# Nanobody changes at a helical site on an actinomycete cyclase

An aspartate projects from a helix of the target, a cyclase from Actinomycetes, and meets the backbone of the starting nanobody's CDR2 loop.

Target sequence: MALPPGTSATVEISAPPGFVLDAIADVEKYPRWAHATAAVTVRSYEGDGWPDNVEFTVTGGPLKDTYTVDYDWDVNEDGTGAVTYALVSSELLSALDGRFDLRSRDEGRSTELTHSLSLDVTVPVLGLLKRRVERSLVTAFVEQLRTYVEARTRTRGQA

Starting nanobody: QVKLEESGGGLVQAGGSLRLSCAASERISNIGPSAWFRQAPGAEREFVAVIMGIIGFKYYADSVKGRFTISRDNAKVTVYLQMNNLKREDTAVYFCAVEDTWPPSNGVVYEDYWGQGTQVTVSS

Predicted complex (target, then binder):
């Protein structure tokens, strides 16, 4: 799916795509490793426990807000595919659209992850400020995710 | 407190099959990956298989791929390991582990819940 221009970051994660996707889907654990996230509440699930509508409280990054998003999980059994999320409600945000693309690398032993995001706020925002906030959110999340997943994968995969 | 109990081990001839079960005493509130490990006498514990907590993705050690299958019941309180075409090299104590970890403040240290283990012995 083509998205409007926005901010993205790509990282390679030394773990199978299924490990990466599971960490993305395990939103209730975000406060343990995603420093901007203070709390998470899954408001609804789809299928066999995939988060659908999720409330996030963020305080540790460039924005302080409580917002809800809806997820769309367009993924394969091997953990590859696309995950999109879109804003449902917020006091500070007027729009938020995000996407994770997971591709398999190294014969399924590693993952190329791209996180893309665009947002608008309800208060007046200059284009530069918007882009700076987007870049911070996108890059911090994928770096912290990589660290979290690789540490856990190294411990279990080497034992 | 969560307790894990393995069952289903025993003595089996090479080429045979066994099914191990690992039951939790209560539902773990933050269900993470569930895994099987094994330890042969005089060896280090080694990874066998894992099933991811949310998405059900399964991953296997090369030595068991195609012969072993990890699965989990719908309530996510019992994890299974179906072991087919067993070989003498599969003889070990098998442990289940369920990850309910917090990322450590001082480095990479995970706290898992571990069972006591169940002996699998494969004879010729």
């Amino acid at each position: 799916m083509a998205l409007p221009p926005g901010t993205s970051a790509t990282v390679e994660i030394s773990a199978p795509p299924g490990f990466v996707l599971d960490a993305i889907a395990d939103v209730e654990k975000y406060p343990r490793w995603a420093h901007a996230t203070a709390a998470v509440t899954v408001r609804s699930y789809e299928g066999d426990g995939w988060p659908d509508n999720v409330e996030f409280t963020v305080t540790g990054g460039p924005l302080k807000d409580t917002y809800t998003v809806d997820y769309d999980w367009d993924v394969n059994e091997d953990g590859t595919g696309a995950v999109t999320y879109a804003l449902v409600s917020s006091e500070l945000l007027s729009a938020l659209d995000g996407r994770f693309d997971l591709r398999s690398r190294d014969e399924g032993r590693s993952t190329e992850l791209t996180h893309s995001l665009s947002l608008d706020v309800t208060v007046p925002v200059l284009g530069l400020l918007k882009r700076r906030v987007e870049r911070s959110l996108v890059t911090a999340f994928v770096e912290q995710l990589r660290t979290y997943v690789e540490a856990r994968t190294r411990t279990r995969g080497q034992a | 407190q969560v307790k894990l109990e393995e069952s289903g081990g025993g003595l089996v001839q090479a080429g045979g099959s066994l099914r191990l079960s690992c039951a939790a005493s209560e539902r773990i509130s933050n269900i993470g990956p569930s895994a099987w490990f094994r330890q042969a006498p005089g060896a280090e514990r080694e990874f066998v298989a894992v099933i991811m907590g949310i998405i059900g993705f399964k991953y296997y050690a090369d030595s068991v791929k195609g012969r072993f299958t990890i699965s989990r019941d719908n309530a996510k309180v019992t994890v299974y390991l179906q072991m087919n075409n067993l070989k003498r090299e599969d003889t070990a104590v098998y442990f289940c582990a369920v990850e309910d970890t917090w990322p450590p403040s001082n480095g990479v240290v995970y706290e898992d819940y571990w069972g006591q283990g169940t002996q699998v012995t494969v004879s010729s």

Beside this aspartate, target Asp22, CDR2 covers target Phe19, while acidic CDR3 residues pair with target Arg32, Arg152 and Arg156. All structures and binding outcomes here are computed, and none has been checked by experiment. Each candidate changes the running best binder and is compared with it.

## His52, Ser57 and Phe59

With histidine in place of Met52, serine in place of Phe57 and phenylalanine in place of Tyr59, much predicted affinity is lost. All three original side chains touch target Phe19, so disturbing that cover may be costly, but the candidate has no reliable pose to inspect.

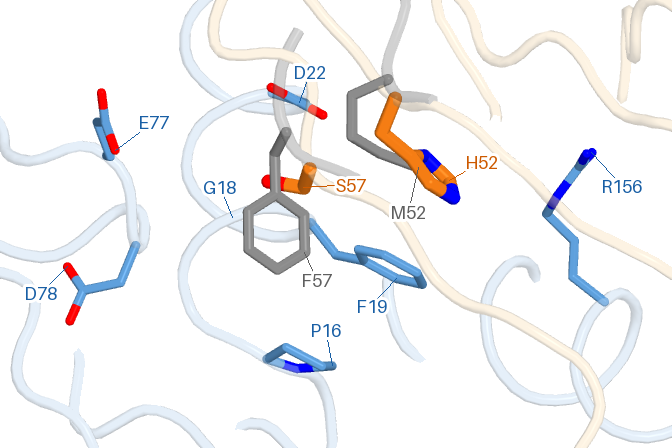
Serine in place of Phe57 and histidine in place of Met52 near target Phe19 and Asp22, with old side chains gray, new ones orange and target residues blue. Each close-up shows one of several predicted models, with close polar atoms joined by dashes; the description keeps to bonds found in a majority of the models.

## Asp30 and Glu55

With aspartate in place of Asn30 and glutamate in place of Ile55, predicted recognition is far poorer. Binder Ile55 lies against target Gly18, Leu21, Asp22 and Trp50, where another acid could be repelled. The candidate's placement is too uncertain to confirm this.

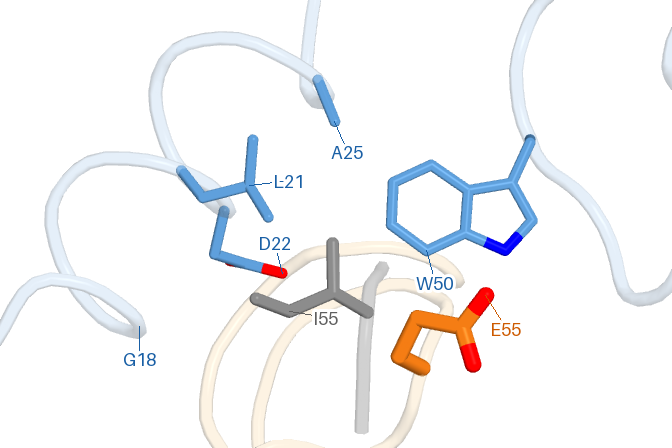
Glutamate in place of Ile55, overlaid on the earlier pose, near target Leu21, Asp22 and Trp50.

## Val53, Leu59 and Glu100

For valine in place of Gly53, leucine in place of Tyr59 and glutamate in place of Asp100, the model expects binding to fall. Binder Val53 gains a backbone hydrogen bond to target Asp22. However, position 59 loses target Pro16, and the longer acid at 100 drops the salt bridge to target Arg32.

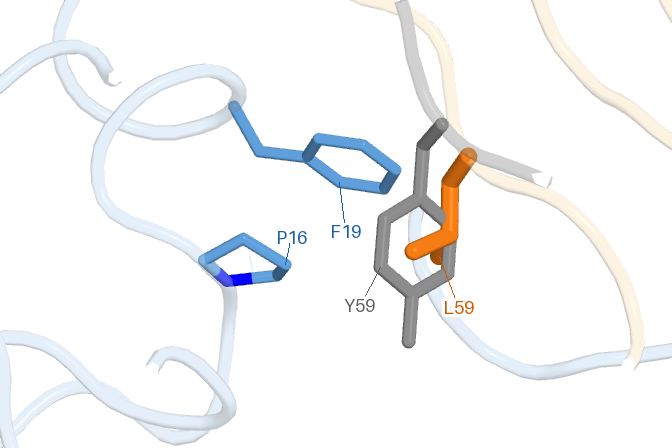
Leucine in place of Tyr59 beside target Pro16 and Phe19.

## His53, Gln98 and Ser99

Histidine in place of Gly53, glutamine in place of Val98 and serine in place of Glu99 are expected to weaken binding. The pose shifts, and uncharged serine gives up salt bridges to target Arg152 and Arg156, a plausible part of the cost.

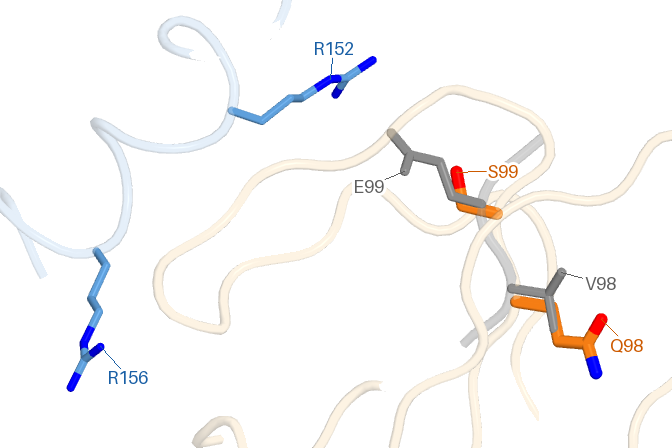
Serine in place of Glu99 and glutamine in place of Val98 near target Arg152 and Arg156.

## Ser55

For predicted binding, serine in place of Ile55 is beneficial. Serine gives up packing against target Gly18, Leu21 and Asp22 but still touches target Trp50. It keeps the backbone hydrogen bond to target Asp22 and adds another, suggesting that a small hydroxyl suits this carboxylate better than hydrocarbon does. This becomes the running best.

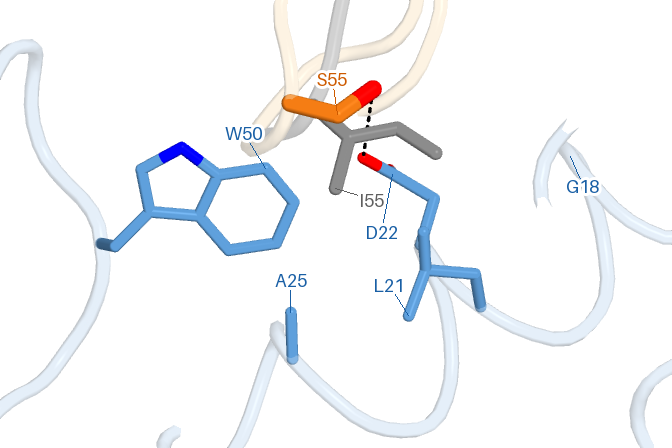
Serine in place of Ile55 beside target Asp22 and Trp50.

## Phe108 and Phe110

Phenylalanine in place of both Val108 and Tyr110 is a predicted setback. Binder Phe108 settles against target Ala151, position 110 still only grazes target Thr155, and the pose shifts. Contacts are also gained elsewhere, which leaves the decline unexplained.

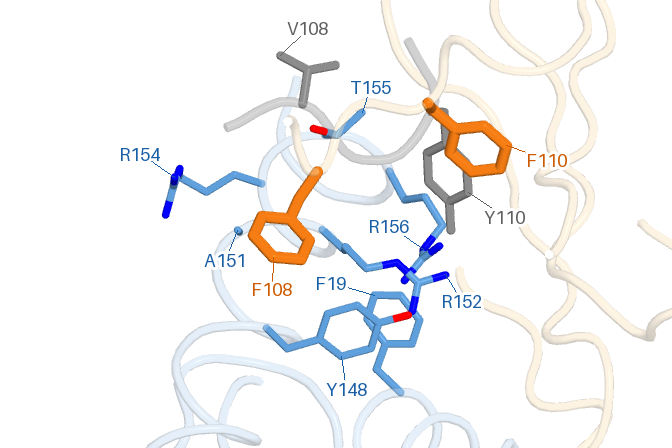
Phenylalanine in place of Val108 and Tyr110 near target Ala151, Arg152 and Thr155.

## Ile57, Leu101 and Phe110

With isoleucine in place of Phe57, leucine in place of Thr101 and phenylalanine in place of Tyr110, predicted affinity is gained. Position 57 trades target Trp50 and Asn76 for Gly18, keeping Glu77. Binder Leu101 rests against target Lys29 and Arg32, and binder Phe110 against target Tyr148 and Arg152. Nonpolar contact along those long basic side chains may help, though no change is isolated. All three carry forward.

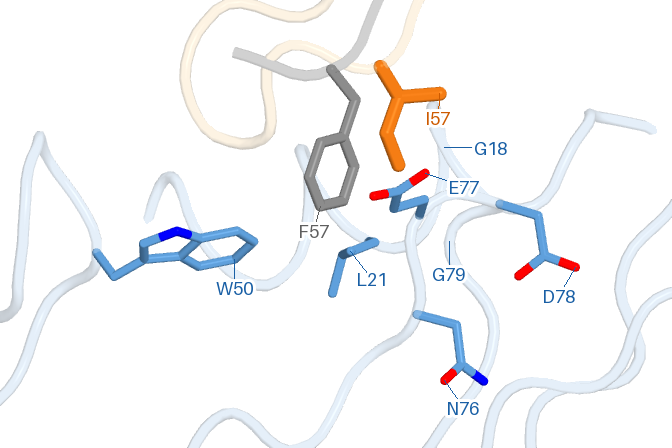
Isoleucine in place of Phe57 near target Gly18, Trp50, Asn76 and Glu77.

## Thr31 and Phe108

With threonine in place of Ile31 and phenylalanine in place of Val108, predicted recognition is about the same. Binder Thr31 hydrogen-bonds to target Asp26 and Lys29, perhaps offset by lost packing between binder Leu101 and target Arg32. The new phenylalanine finds no lasting partner. Neither change is kept.

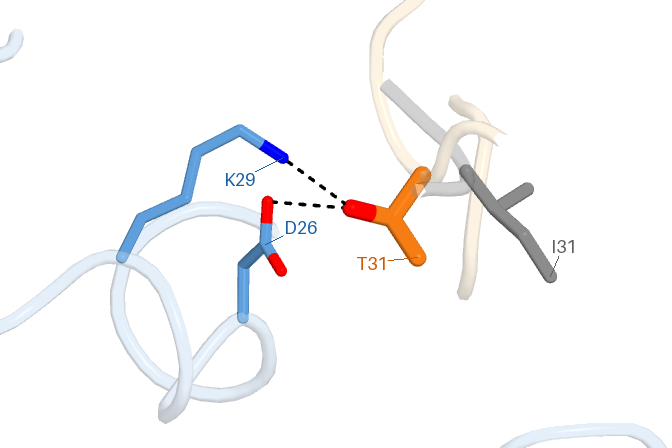
Threonine in place of Ile31 beside target Asp26 and Lys29.

## Ala55, His57 and Asp99

For alanine in place of Ser55, histidine in place of Ile57 and aspartate in place of Glu99, the model expects binding to fall sharply. The hydroxyl serving target Asp22 disappears, and the acid reaching target Arg152 shortens. Without a dependable pose, these remain only possible causes.

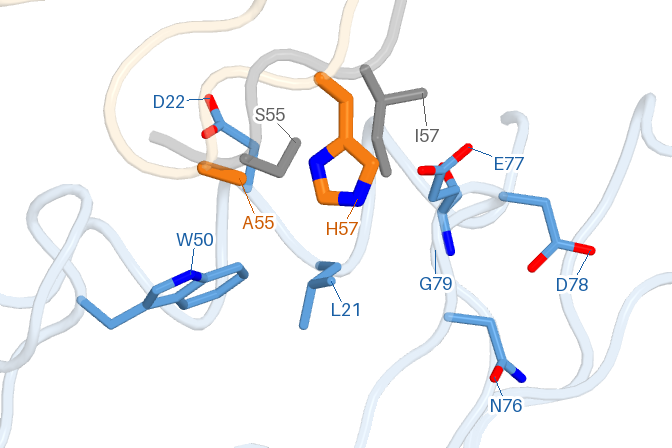
Histidine in place of Ile57 and alanine in place of Ser55 near target Asp22, Trp50 and Glu77.

## Leu52 and Tyr112

Leucine in place of Met52 and tyrosine in place of Asp112 are expected to weaken binding. Leucine preserves contact with target Gly18, Phe19 and Asp22. Tyrosine exchanges a salt bridge to target Arg156 for a hydrogen bond and packing, possibly a poor trade, while binder Glu99 and Leu101 lose packing.

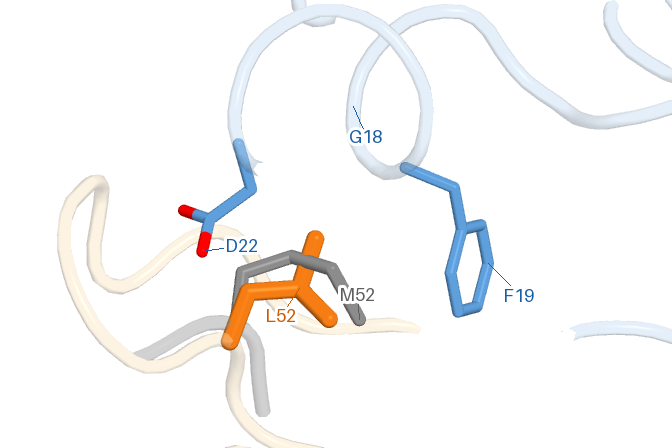
Leucine in place of Met52 beside target Gly18, Phe19 and Asp22.

## Leu52 and Val102

For predicted binding, leucine in place of Met52 with valine in place of Trp102 is beneficial. Leucine again keeps methionine's partners. Valine makes no persistent contact, but binder Asp100 gains salt bridges to target Lys29 and Arg32, so a smaller neighbor may let CDR3 settle differently. Both changes join the running best.

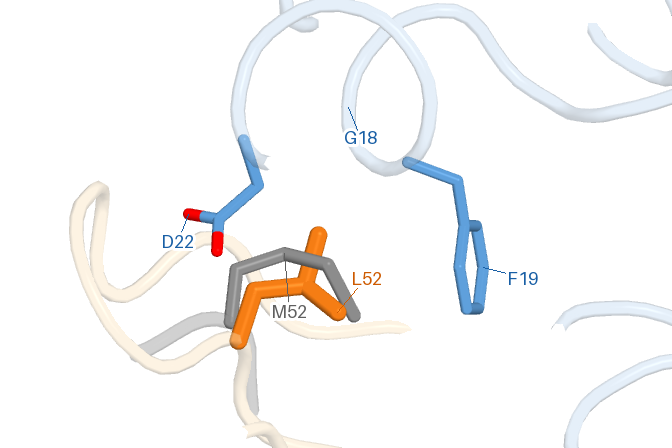
Leucine in place of Met52 against target Gly18, Phe19 and Asp22.

## Thr103, Arg106 and Tyr112

Threonine in place of Pro103, arginine in place of Asn106 and tyrosine in place of Asp112 amount to a predicted setback. Threonine touches target Arg32, arginine grazes target His35 and tyrosine meets target Thr155. These may not repay the lost salt bridge to target Arg156 and the lost hydrogen bond from binder Gly53 to target Asp22.

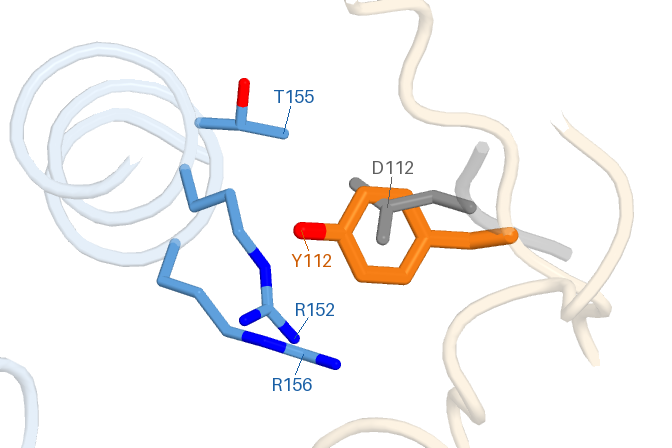
Tyrosine in place of Asp112 near target Arg152, Thr155 and Arg156.

## Thr103

As a result of threonine in place of Pro103 alone, much predicted affinity is lost. The proline has no stable target contact, yet without it binder Asp100 loses its salt bridge to target Arg32, and binder Val109 lets go of target Arg32 and Tyr148. Its rigid ring probably shapes the loop.

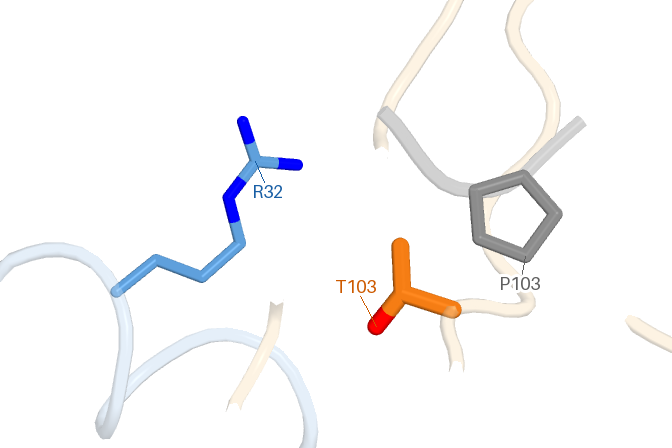
Threonine in place of Pro103 near target Arg32.

## Leu29 and Asn32

With leucine in place of binder Ser29 and asparagine in place of Gly32, predicted recognition is far poorer. The asparagine hydrogen-bonds to target Lys29, which loses its salt bridge to binder Asp100, suggesting competition. Packing at target Asp22 and Arg156 also thins, although binder Leu101 gains contacts.

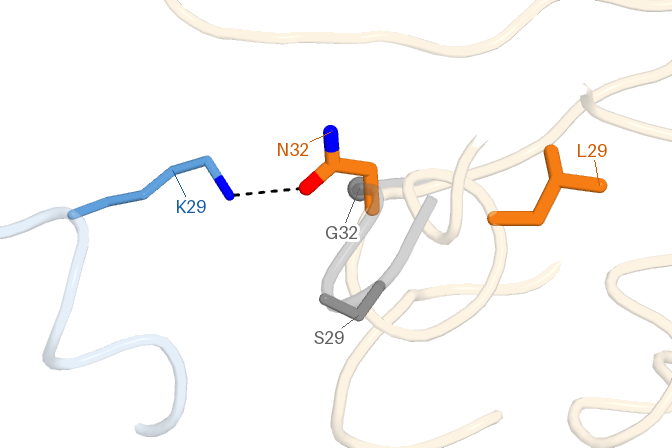
Asparagine in place of Gly32 and leucine in place of Ser29 near target Lys29.

## Thr109

For threonine in place of Val109, the model expects binding to hold. The similarly shaped residue keeps the backbone hydrogen bond to target Arg32 and the contact with target Tyr148. Extra packing against target Arg32 and Trp33 brings no clear gain, so valine stays.

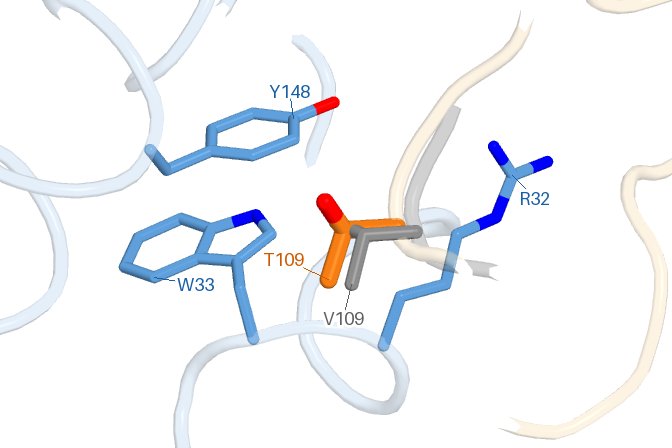
Threonine in place of Val109 beside target Arg32, Trp33 and Tyr148.

## Thr54, Thr99 and Glu110

Threonine in place of both Ile54 and Glu99, with glutamate in place of Phe110, is expected to weaken binding greatly. Position 54 retains its backbone hydrogen bond, but its packing shrinks to target Ala25. Position 99 loses both salt bridges, position 110 disengages and the pose shifts. Any of these could contribute.

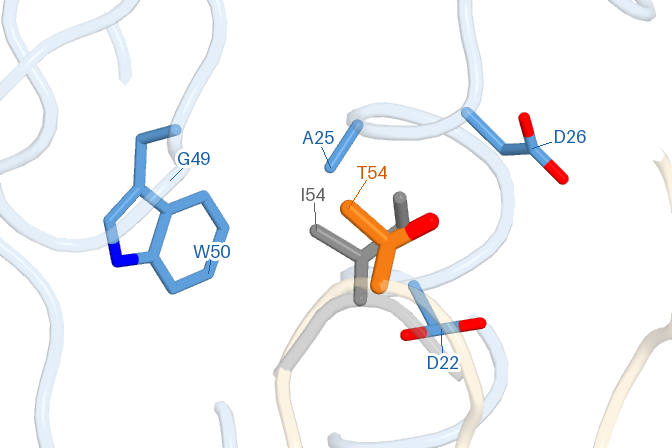
Threonine in place of Ile54 near target Asp22, Ala25, Asp26 and Trp50.

## Arg106 and Tyr112

For predicted binding, arginine in place of Asn106 with tyrosine in place of Asp112 is detrimental. The new arginine finds no lasting partner. Tyrosine hydrogen-bonds to target Arg156 but lacks the charge for a salt bridge, and binder Asp100 loses its bridge to target Lys29.

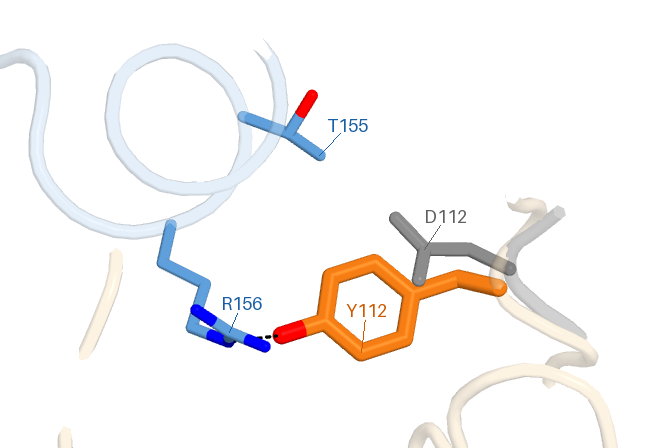
Tyrosine in place of Asp112 beside target Thr155 and Arg156.

## Leu52, Ser55, Ile57, Leu101, Val102 and Phe110 together

The overall best carries these six changes. It is predicted to bind far better than the start, with a confidently modelled interface.

Final nanobody: QVKLEESGGGLVQAGGSLRLSCAASERISNIGPSAWFRQAPGAEREFVAVILGISGIKYYADSVKGRFTISRDNAKVTVYLQMNNLKREDTAVYFCAVEDLVPPSNGVVFEDYWGQGTQVTVSS

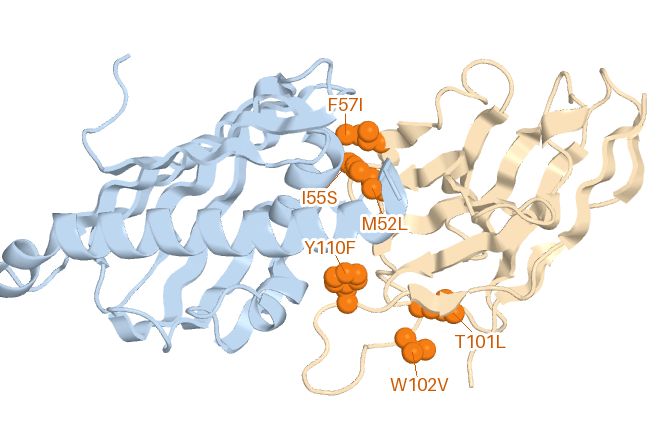
The final complex, with the target pale blue, the binder pale orange and side chains that differ from the start as orange spheres.

## What the predictions favor

In CDR2, the predictions favor hydrogen bonds to target Asp22 from the backbone of binder positions 53 to 55, plus a small hydroxyl at 55. Nonpolar binder residues 50 and 52 join Tyr59 in covering target Phe19. Isoleucines at 54 and 57 meet target Trp50 and Gly18, respectively.

In CDR3, they favor acids facing the basic helices: binder Glu99 for target Arg152 and Arg156, binder Asp100 for target Lys29 and Arg32, and binder Asp112 for target Arg156. Valine or threonine fits at 109, and phenylalanine at 110 covers target Ala151 and Arg152. Binder framework residues Phe37 and Phe47 add packing around target Arg156.

The clearest change to avoid is threonine in place of binder Pro103. Every candidate that alters one of those three acids or binder Tyr59 also fares worse, though always alongside other changes. The predictions favor preserving the loop's shape and salt bridges over adding contacts at their expense.